The starting design is a minibinder of 85 residues that sits against a Flavobacteriaceae phosphohydrolase, using its second, third and fourth helices.

Target sequence: MEKLNYTNNSIRTYTGKVFDLAILDPDSIDIEDIAHGLAYAPRFAGQLERFYSVAQHSYFAFMNASPENKLAALLHDASEAYIGDMPSPFKKMMPDYRKIEENLMKAIVNKFGLSWPLPEEVKEVDRYMFQIEWNGLVMGLLPMHSWSPQVAKSMFLEAFHSCKIKTRSNG

Starting binder sequence: GLEELRRLFARLQSGDVSDDEWLRLAARIYSEAEAEMREAADDHDRERREEARRLRRAAFESLMFLDDEDQERVRRLMREYARAR

The two are predicted to dock like this:
């Protein structure tokens, strides 16, 4: 009897789902898998002296977005839970990767009640966060603290549930 | 309102507060500024909203350097301030 039904385009997720990158079944997308994957995904390709997760980055983006765009900011890198954080110059060399990432992001944001493309504010917030992270974590100009994966996951999930209740009810 | 936020932020920047008071003040400014952003948006007041956003971001810059344990304290405080509204 099969326990998991792997394909050439699939991985096993933290919650035990078979996630097929070619199919992008909404039922295979789970916020617990996203939070876990982001909490253990390093920013800056893991080249920092300390671990700094995509989940912590996403939470900080959430804190800096306008109230109506907080969920969009929180989820703006959610595809990286599945396909990793690829530096932008490398993506330019791999147009198929960019298309896969875009399709995955569309599937994720649609599942959680958002529209694609994400609001322009999310780009401004992400640029601001990159500048802070560069100055603090790369250049050592600010005393920036990185969180454990466990804390980053917990903070991410709590932020998601605060948005989901507010955003999905729409008043 | 904004005058209260400006006074709170000036106090945060003074450095004349204990570490615990500093943390509470930053969390309060963040929460109050976010509430002001919502009210300014409802009133269609772009200048007020943008100033509140700047103050929230300044409070964020004070909070983001905190370690794991202090971040959990800050979240509890921010929920408390949001509930009190």

On the third helix, binder Phe60 nestles among target Phe60, Met63, Asn64, Tyr128 and Met129, while binder Met64 and Phe65 cover nonpolar surface nearby. The second helix reaches target Pro67 and Lys70, and the fourth lies along target Trp147, Met155 and Glu158. None of these binders has been made or tested; all structures and binding effects are computed.

## Design 1

So here's the deal with the Arg38Gln variant: it is predicted to bind about as well as the start. Binder Arg38 rests against target Pro67, close to the like charge of target Lys166. Glutamine removes that charge but only grazes the proline, so a small gain and loss may cancel. The edit is not kept.

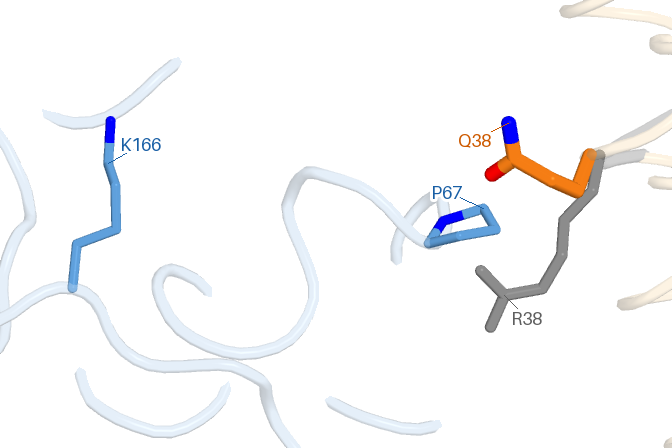
Arg38Gln near target Pro67 and Lys166, with the old side chain gray, the new one orange and target residues blue. Here and below, any dashes link polar atoms that lie close in one sampled model; the discussion ignores those that don't recur across predictions.

## Design 2

In the Arg57Leu variant, the predicted interaction is preserved. Leucine still leans on target Tyr128 but gives up arginine's hydrogen bond to target Asn64 and salt bridge to target Glu124. Those polar links appear dispensable here, perhaps because water competes for them. The start remains the best design so far.

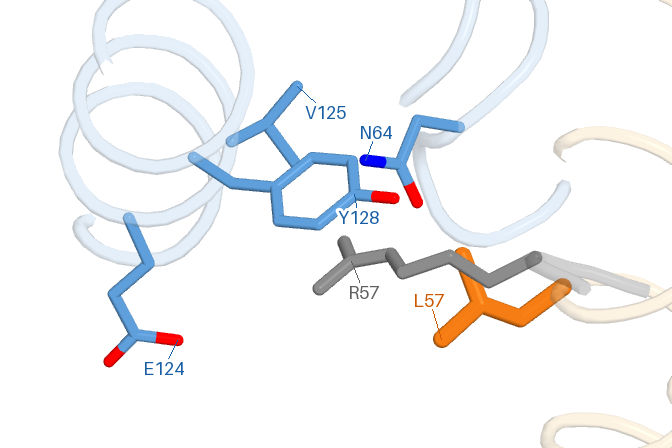
Arg57Leu with target Asn64, Glu124 and Tyr128.

## Design 3

Arg57Val + Met64Arg + Asp68Tyr + Met78Leu binding outlook: likely very negative, by prediction. The model cannot place this binder reliably, so there are no new contacts to read. Putting a charge where binder Met64 meets target Phe60 and Ile132 is a plausible cause, though no edit is isolated. All are dropped.

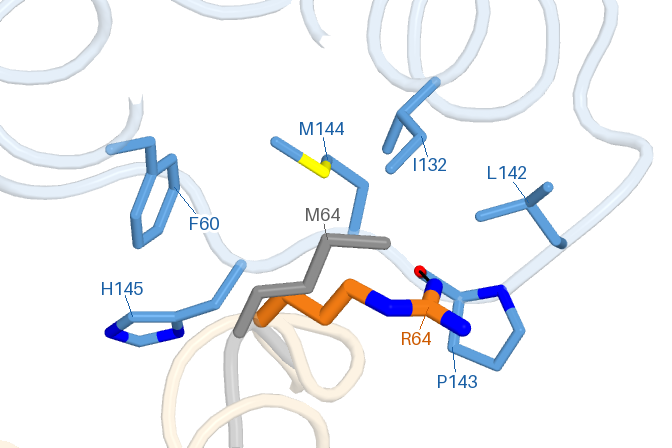
Met64Arg with target Phe60, Ile132 and Leu142 through His145.

## Design 4

The Arg38Lys variant is predicted to bind about the same as the start. Lysine keeps the contact with target Pro67, while binder Met64 slips off target Phe60. Arginine's particular charged tip seems unnecessary, but replacing it brings no advantage, so Arg38 stays.

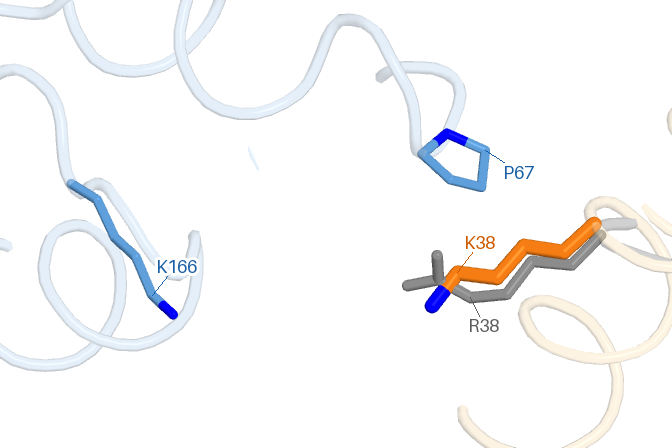
Arg38Lys beside target Pro67 and Lys166.

## Design 5

In the Arg56Ile + Asp67Thr + Asp68Val + Gln71Leu variant, the modelled interaction holds steady. Ile56 loses hydrogen bonds to the backbone of target Asn64 and Ala65, Val68 loses those to target Ser148, and Thr67 only brushes target His145. Leu71, however, extends from target Trp147 to Met63 and Met155. Added nonpolar contact may offset the lost bonds. The start is retained.

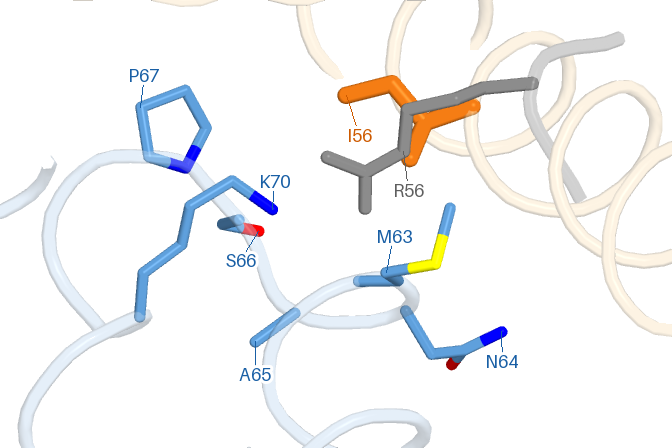
Arg56Ile with target Met63 through Pro67 and Lys70.

## Design 6

Phe60Lys binding outlook: predicted to be strongly negative. The binder's phenylalanine fills a largely hydrophobic patch around target Phe60, Met63, Tyr128 and Met129; with lysine, no trustworthy placement emerges. This lone edit shows the position matters, probably because lysine both removes the ring and brings charge into a greasy site. It is discarded.

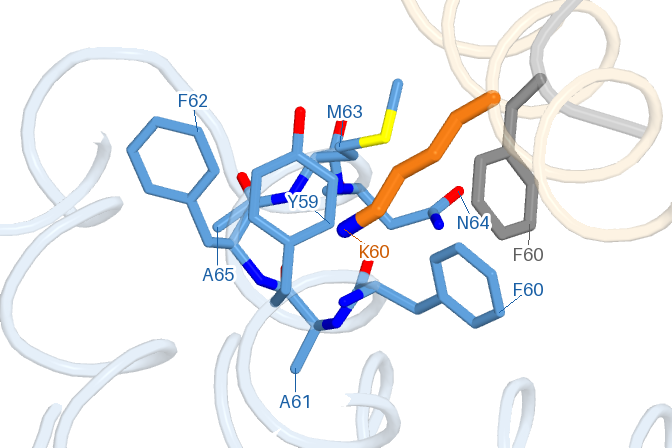
Phe60Lys laid onto the earlier design's pose, with target Tyr59 through Ala65.

## Design 7

Here's the deal with Arg57Leu + Met64Ser + Asp68Trp + Arg75Lys: predicted binding is far worse than the start's. Little Ser64 no longer reaches target Ile132, and Trp68 keeps target Trp147 but loses Val151 and Ser148. Lys75 trades the salt bridge with target Glu158 for a hydrogen bond to target Ser154. Arg57Leu was harmless alone, which points toward the other edits. None is kept.

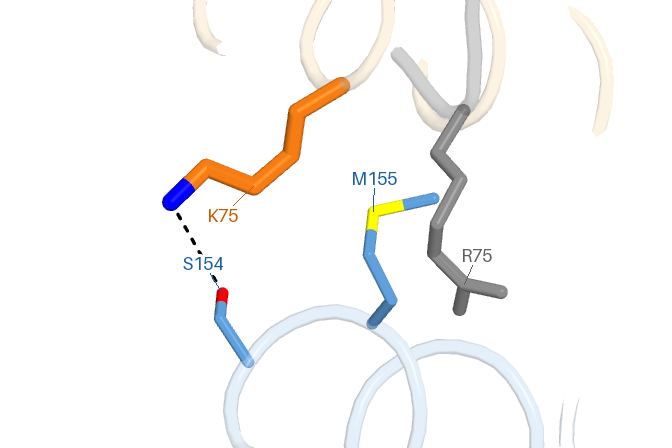
Arg75Lys with target Ser154 and Met155, the old binder laid onto the new pose.

## Design 8

In the Arg56Met + Phe60Met + Glu61Arg + Gln71Arg variant, the predicted interaction is greatly weakened. Met60 touches target Phe60 and Met63 but covers less of the patch than the ring did. Met56 cannot replace arginine's bonds to the target backbone, and Arg61 loses the hydrogen bond to target Tyr128; Arg71 still meets target Trp147. Thinner central packing may contribute to the drop. The start stands.

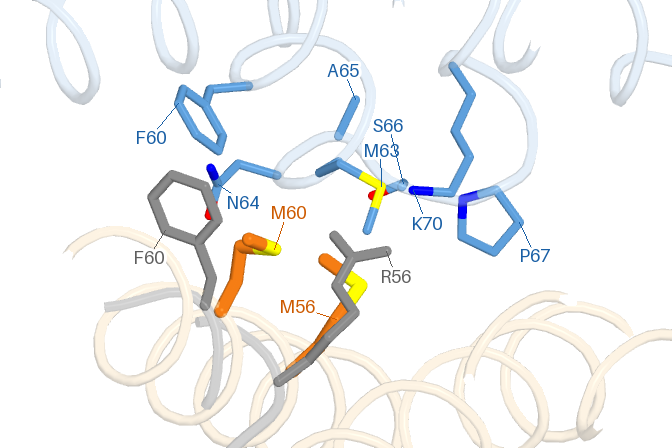
Phe60Met and Arg56Met with target Phe60, Met63 through Pro67, and Lys70.

## Design 9

Asp67Tyr binding outlook: likely neutral, as computed. This binder loop position rests against target His145 whether it holds a small acid or a large aromatic ring. The extra bulk finds no new partner, and the edit is not carried forward.

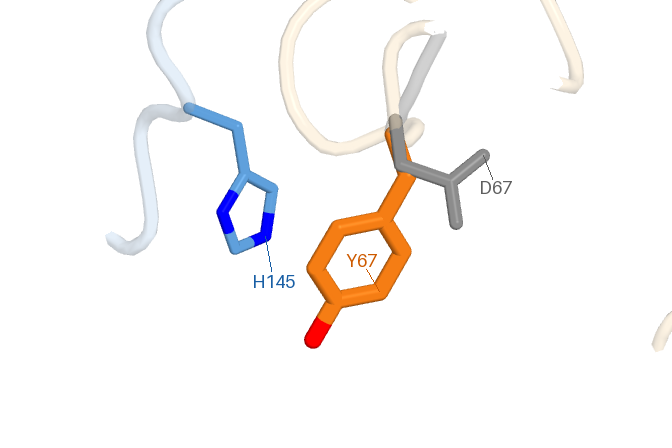
Asp67Tyr next to target His145.

## Design 10

The Arg56Trp + Arg57Val + Glu61Leu + Phe65Trp variant is expected to bind far worse than the start. No dependable complex is modelled. The edits remove polar links to target Asn64, Glu124 and Tyr128 and enlarge the ring facing target Leu142, Pro143 and Met144. Lost bonds or crowding could be responsible, but the causes cannot be separated. All are set aside.

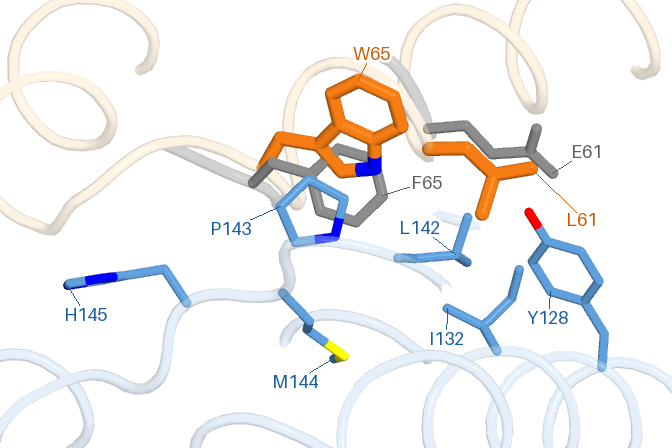
Phe65Trp and Glu61Leu laid onto the earlier design's pose, with target Tyr128, Ile132 and Leu142 through His145.

## Design 11

In the Asp68Pro variant, the predicted interaction is strengthened. Aspartate's hydrogen bonds to target Ser148 disappear, and proline settles against target His145 and Trp147. Binder Met78 also gains contact with target Met63. Proline often suits the beginning of a helix, so it may steady the binder's fourth helix while offering a compact nonpolar face. This becomes the best design so far.

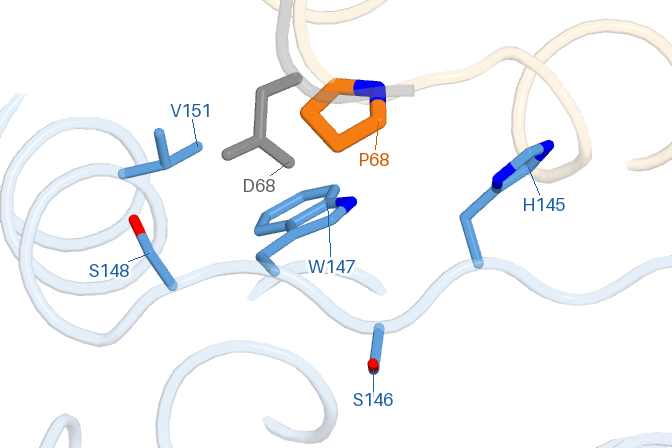
Asp68Pro with target His145 through Ser148 and Val151.

## Design 12

Met64Leu + Phe65Leu + Leu66Val + Glu72Leu binding outlook: predicted positive, on top of Pro68. Glu72 hardly reached the target, whereas Leu72 lies against target Met155 and Glu158, plausibly adding packing and removing an acid near another acid. Leu65 covers less surface but keeps target Pro143, and its backbone hydrogen-bonds to target His145. Leu64 retains only target Phe60, and Val66 stays marginal. The credit is shared, and all are carried forward as the best design so far.

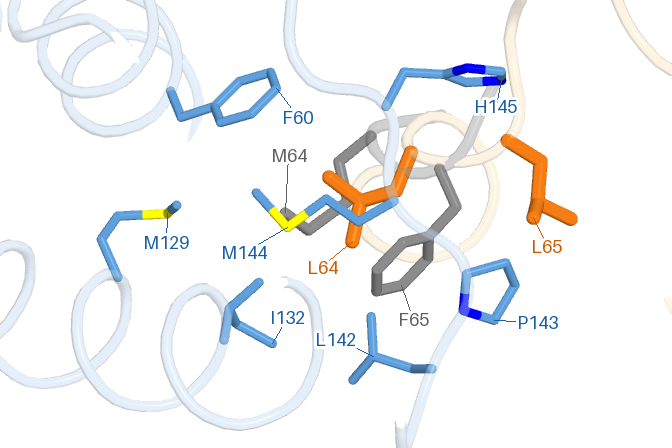
Met64Leu and Phe65Leu with target Phe60, Met129, Ile132 and Leu142 through His145.

## Design 13

So here's the deal with Phe60Met + Glu61Arg + Leu65Phe + Gln71Arg: it is predicted to bind much worse than design 12. The binder shifts, and neither new arginine holds a stable target contact. Met60 again covers less of the central patch, while Phe65 gains nonpolar neighbors but loses the bond to target His145. The edits shared with design 8 are suspects, though only as a group. Design 12 stays.

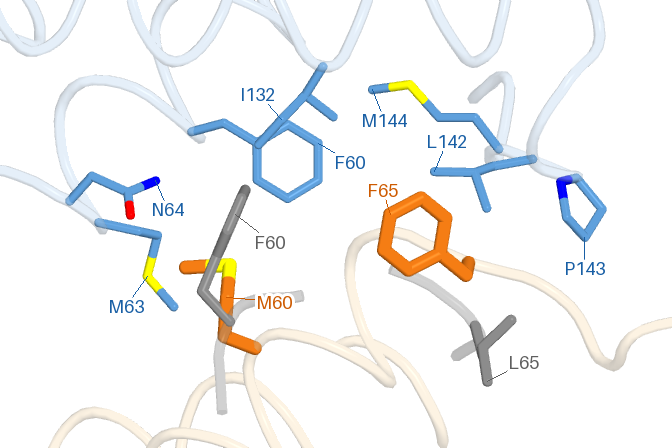
Phe60Met and Leu65Phe with target Phe60, Met63, Asn64, Ile132 and Leu142 through Met144.

## Design 14

In the Arg53His + Arg56Met + Arg57Leu + Asp67Asn variant, the predicted interaction is sharply weakened, and the binder's placement is uncertain. The replaced arginines bridged to target Glu121 and Glu124 and bonded to the target backbone, while Asp67 bonded to target His145. Polar links that can be spared in small numbers may matter collectively. The edits are dropped.

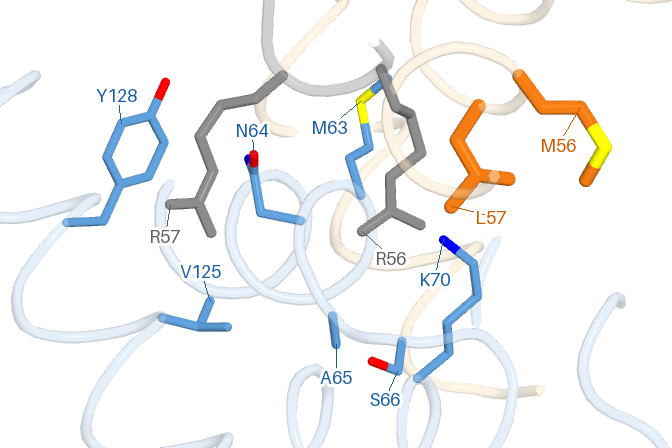
Arg56Met and Arg57Leu laid onto the earlier design's pose, with target Met63 through Ser66, Lys70, Val125 and Tyr128.

## Design 15

Arg57Tyr + Leu64Ile + Gln71Arg + Arg75Glu binding outlook: likely negative in the model. Glu75 gains a hydrogen bond to target Tyr59 but loses the salt bridge to target Glu158 and the bond to target Ser162. Tyr57 gives up the bridge to target Glu124, while Ile64 and Arg71 keep their predecessors' contacts. Reversing charge near target Glu158 is a reasonable but unproven explanation. Design 12 remains ahead.

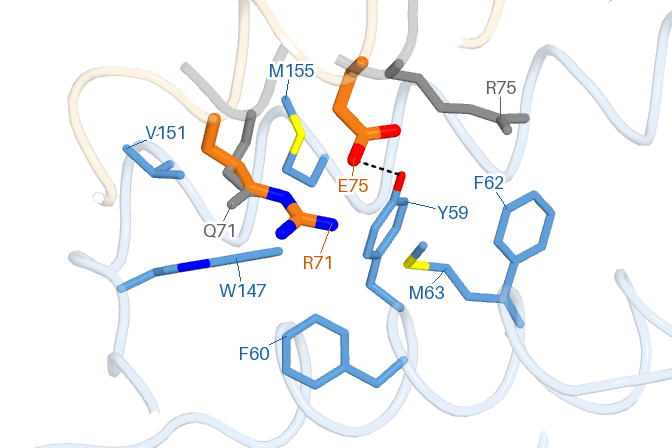
Arg75Glu and Gln71Arg with target Tyr59, Phe62, Met63, Trp147, Val151 and Met155.

## Design 16

The Arg38Met variant is predicted to bind about the same as design 12. Methionine rests on target Pro67 just as arginine does. Together with the glutamine and lysine results, this suggests that charge matters little at this binder position. The edit is not kept.

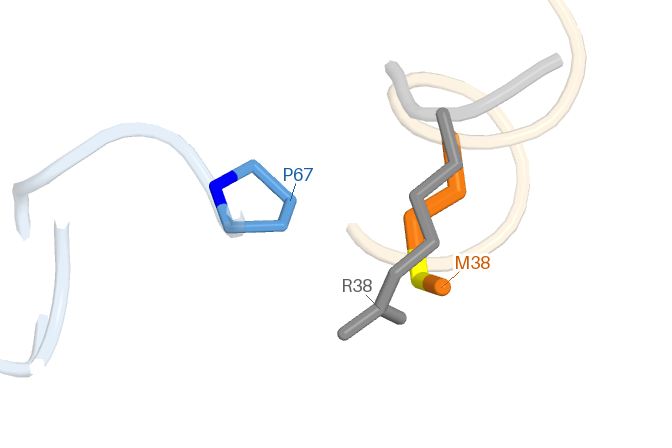
Arg38Met beside target Pro67.

## What the target wants

The best design overall is design 12, carrying Met64Leu + Phe65Leu + Leu66Val + Asp68Pro + Glu72Leu. It is predicted to bind far better than the start, with a confidently modelled interface.

Final binder sequence: GLEELRRLFARLQSGDVSDDEWLRLAARIYSEAEAEMREAADDHDRERREEARRLRRAAFESLLLVDPEDQLRVRRLMREYARAR

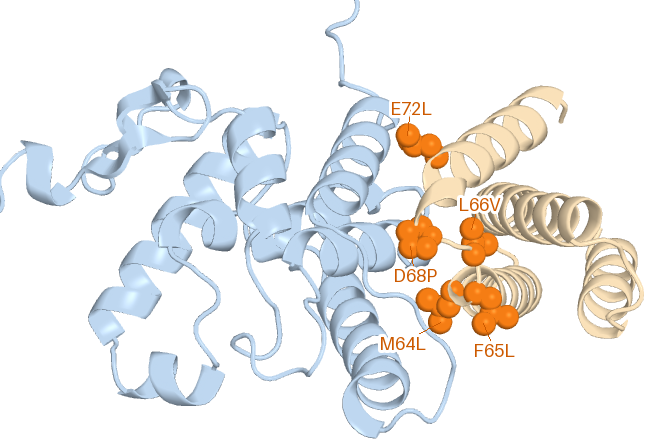
The whole final complex, with the target pale blue, the binder pale orange and side chains that differ from the start as orange spheres.

The predictions favor a hydrophobic center, with binder Phe60 in the patch around target Phe60 and Met63. They favor proline at binder position 68 against target Trp147 and, as a group, leucines at binder positions 64, 65 and 72, facing target Phe60, Pro143 and Met155 respectively.

Around that center, the favored design keeps binder Arg75 paired with target Glu158, Glu61 bonded to target Tyr128, and arginines at 53, 56 and 57 along the target's acidic side chains and backbone. Binder positions 38 and 67 tolerate varied side chains, and 57 accepts leucine.

The clearest thing to avoid is lysine at binder position 60. On weaker evidence from combined edits, the predictions also discourage methionine there, arginine at 61 or 71, a charged or tiny residue at 64, bulky aromatics at 68, replacing Arg75, and stripping the third helix of several arginines at once.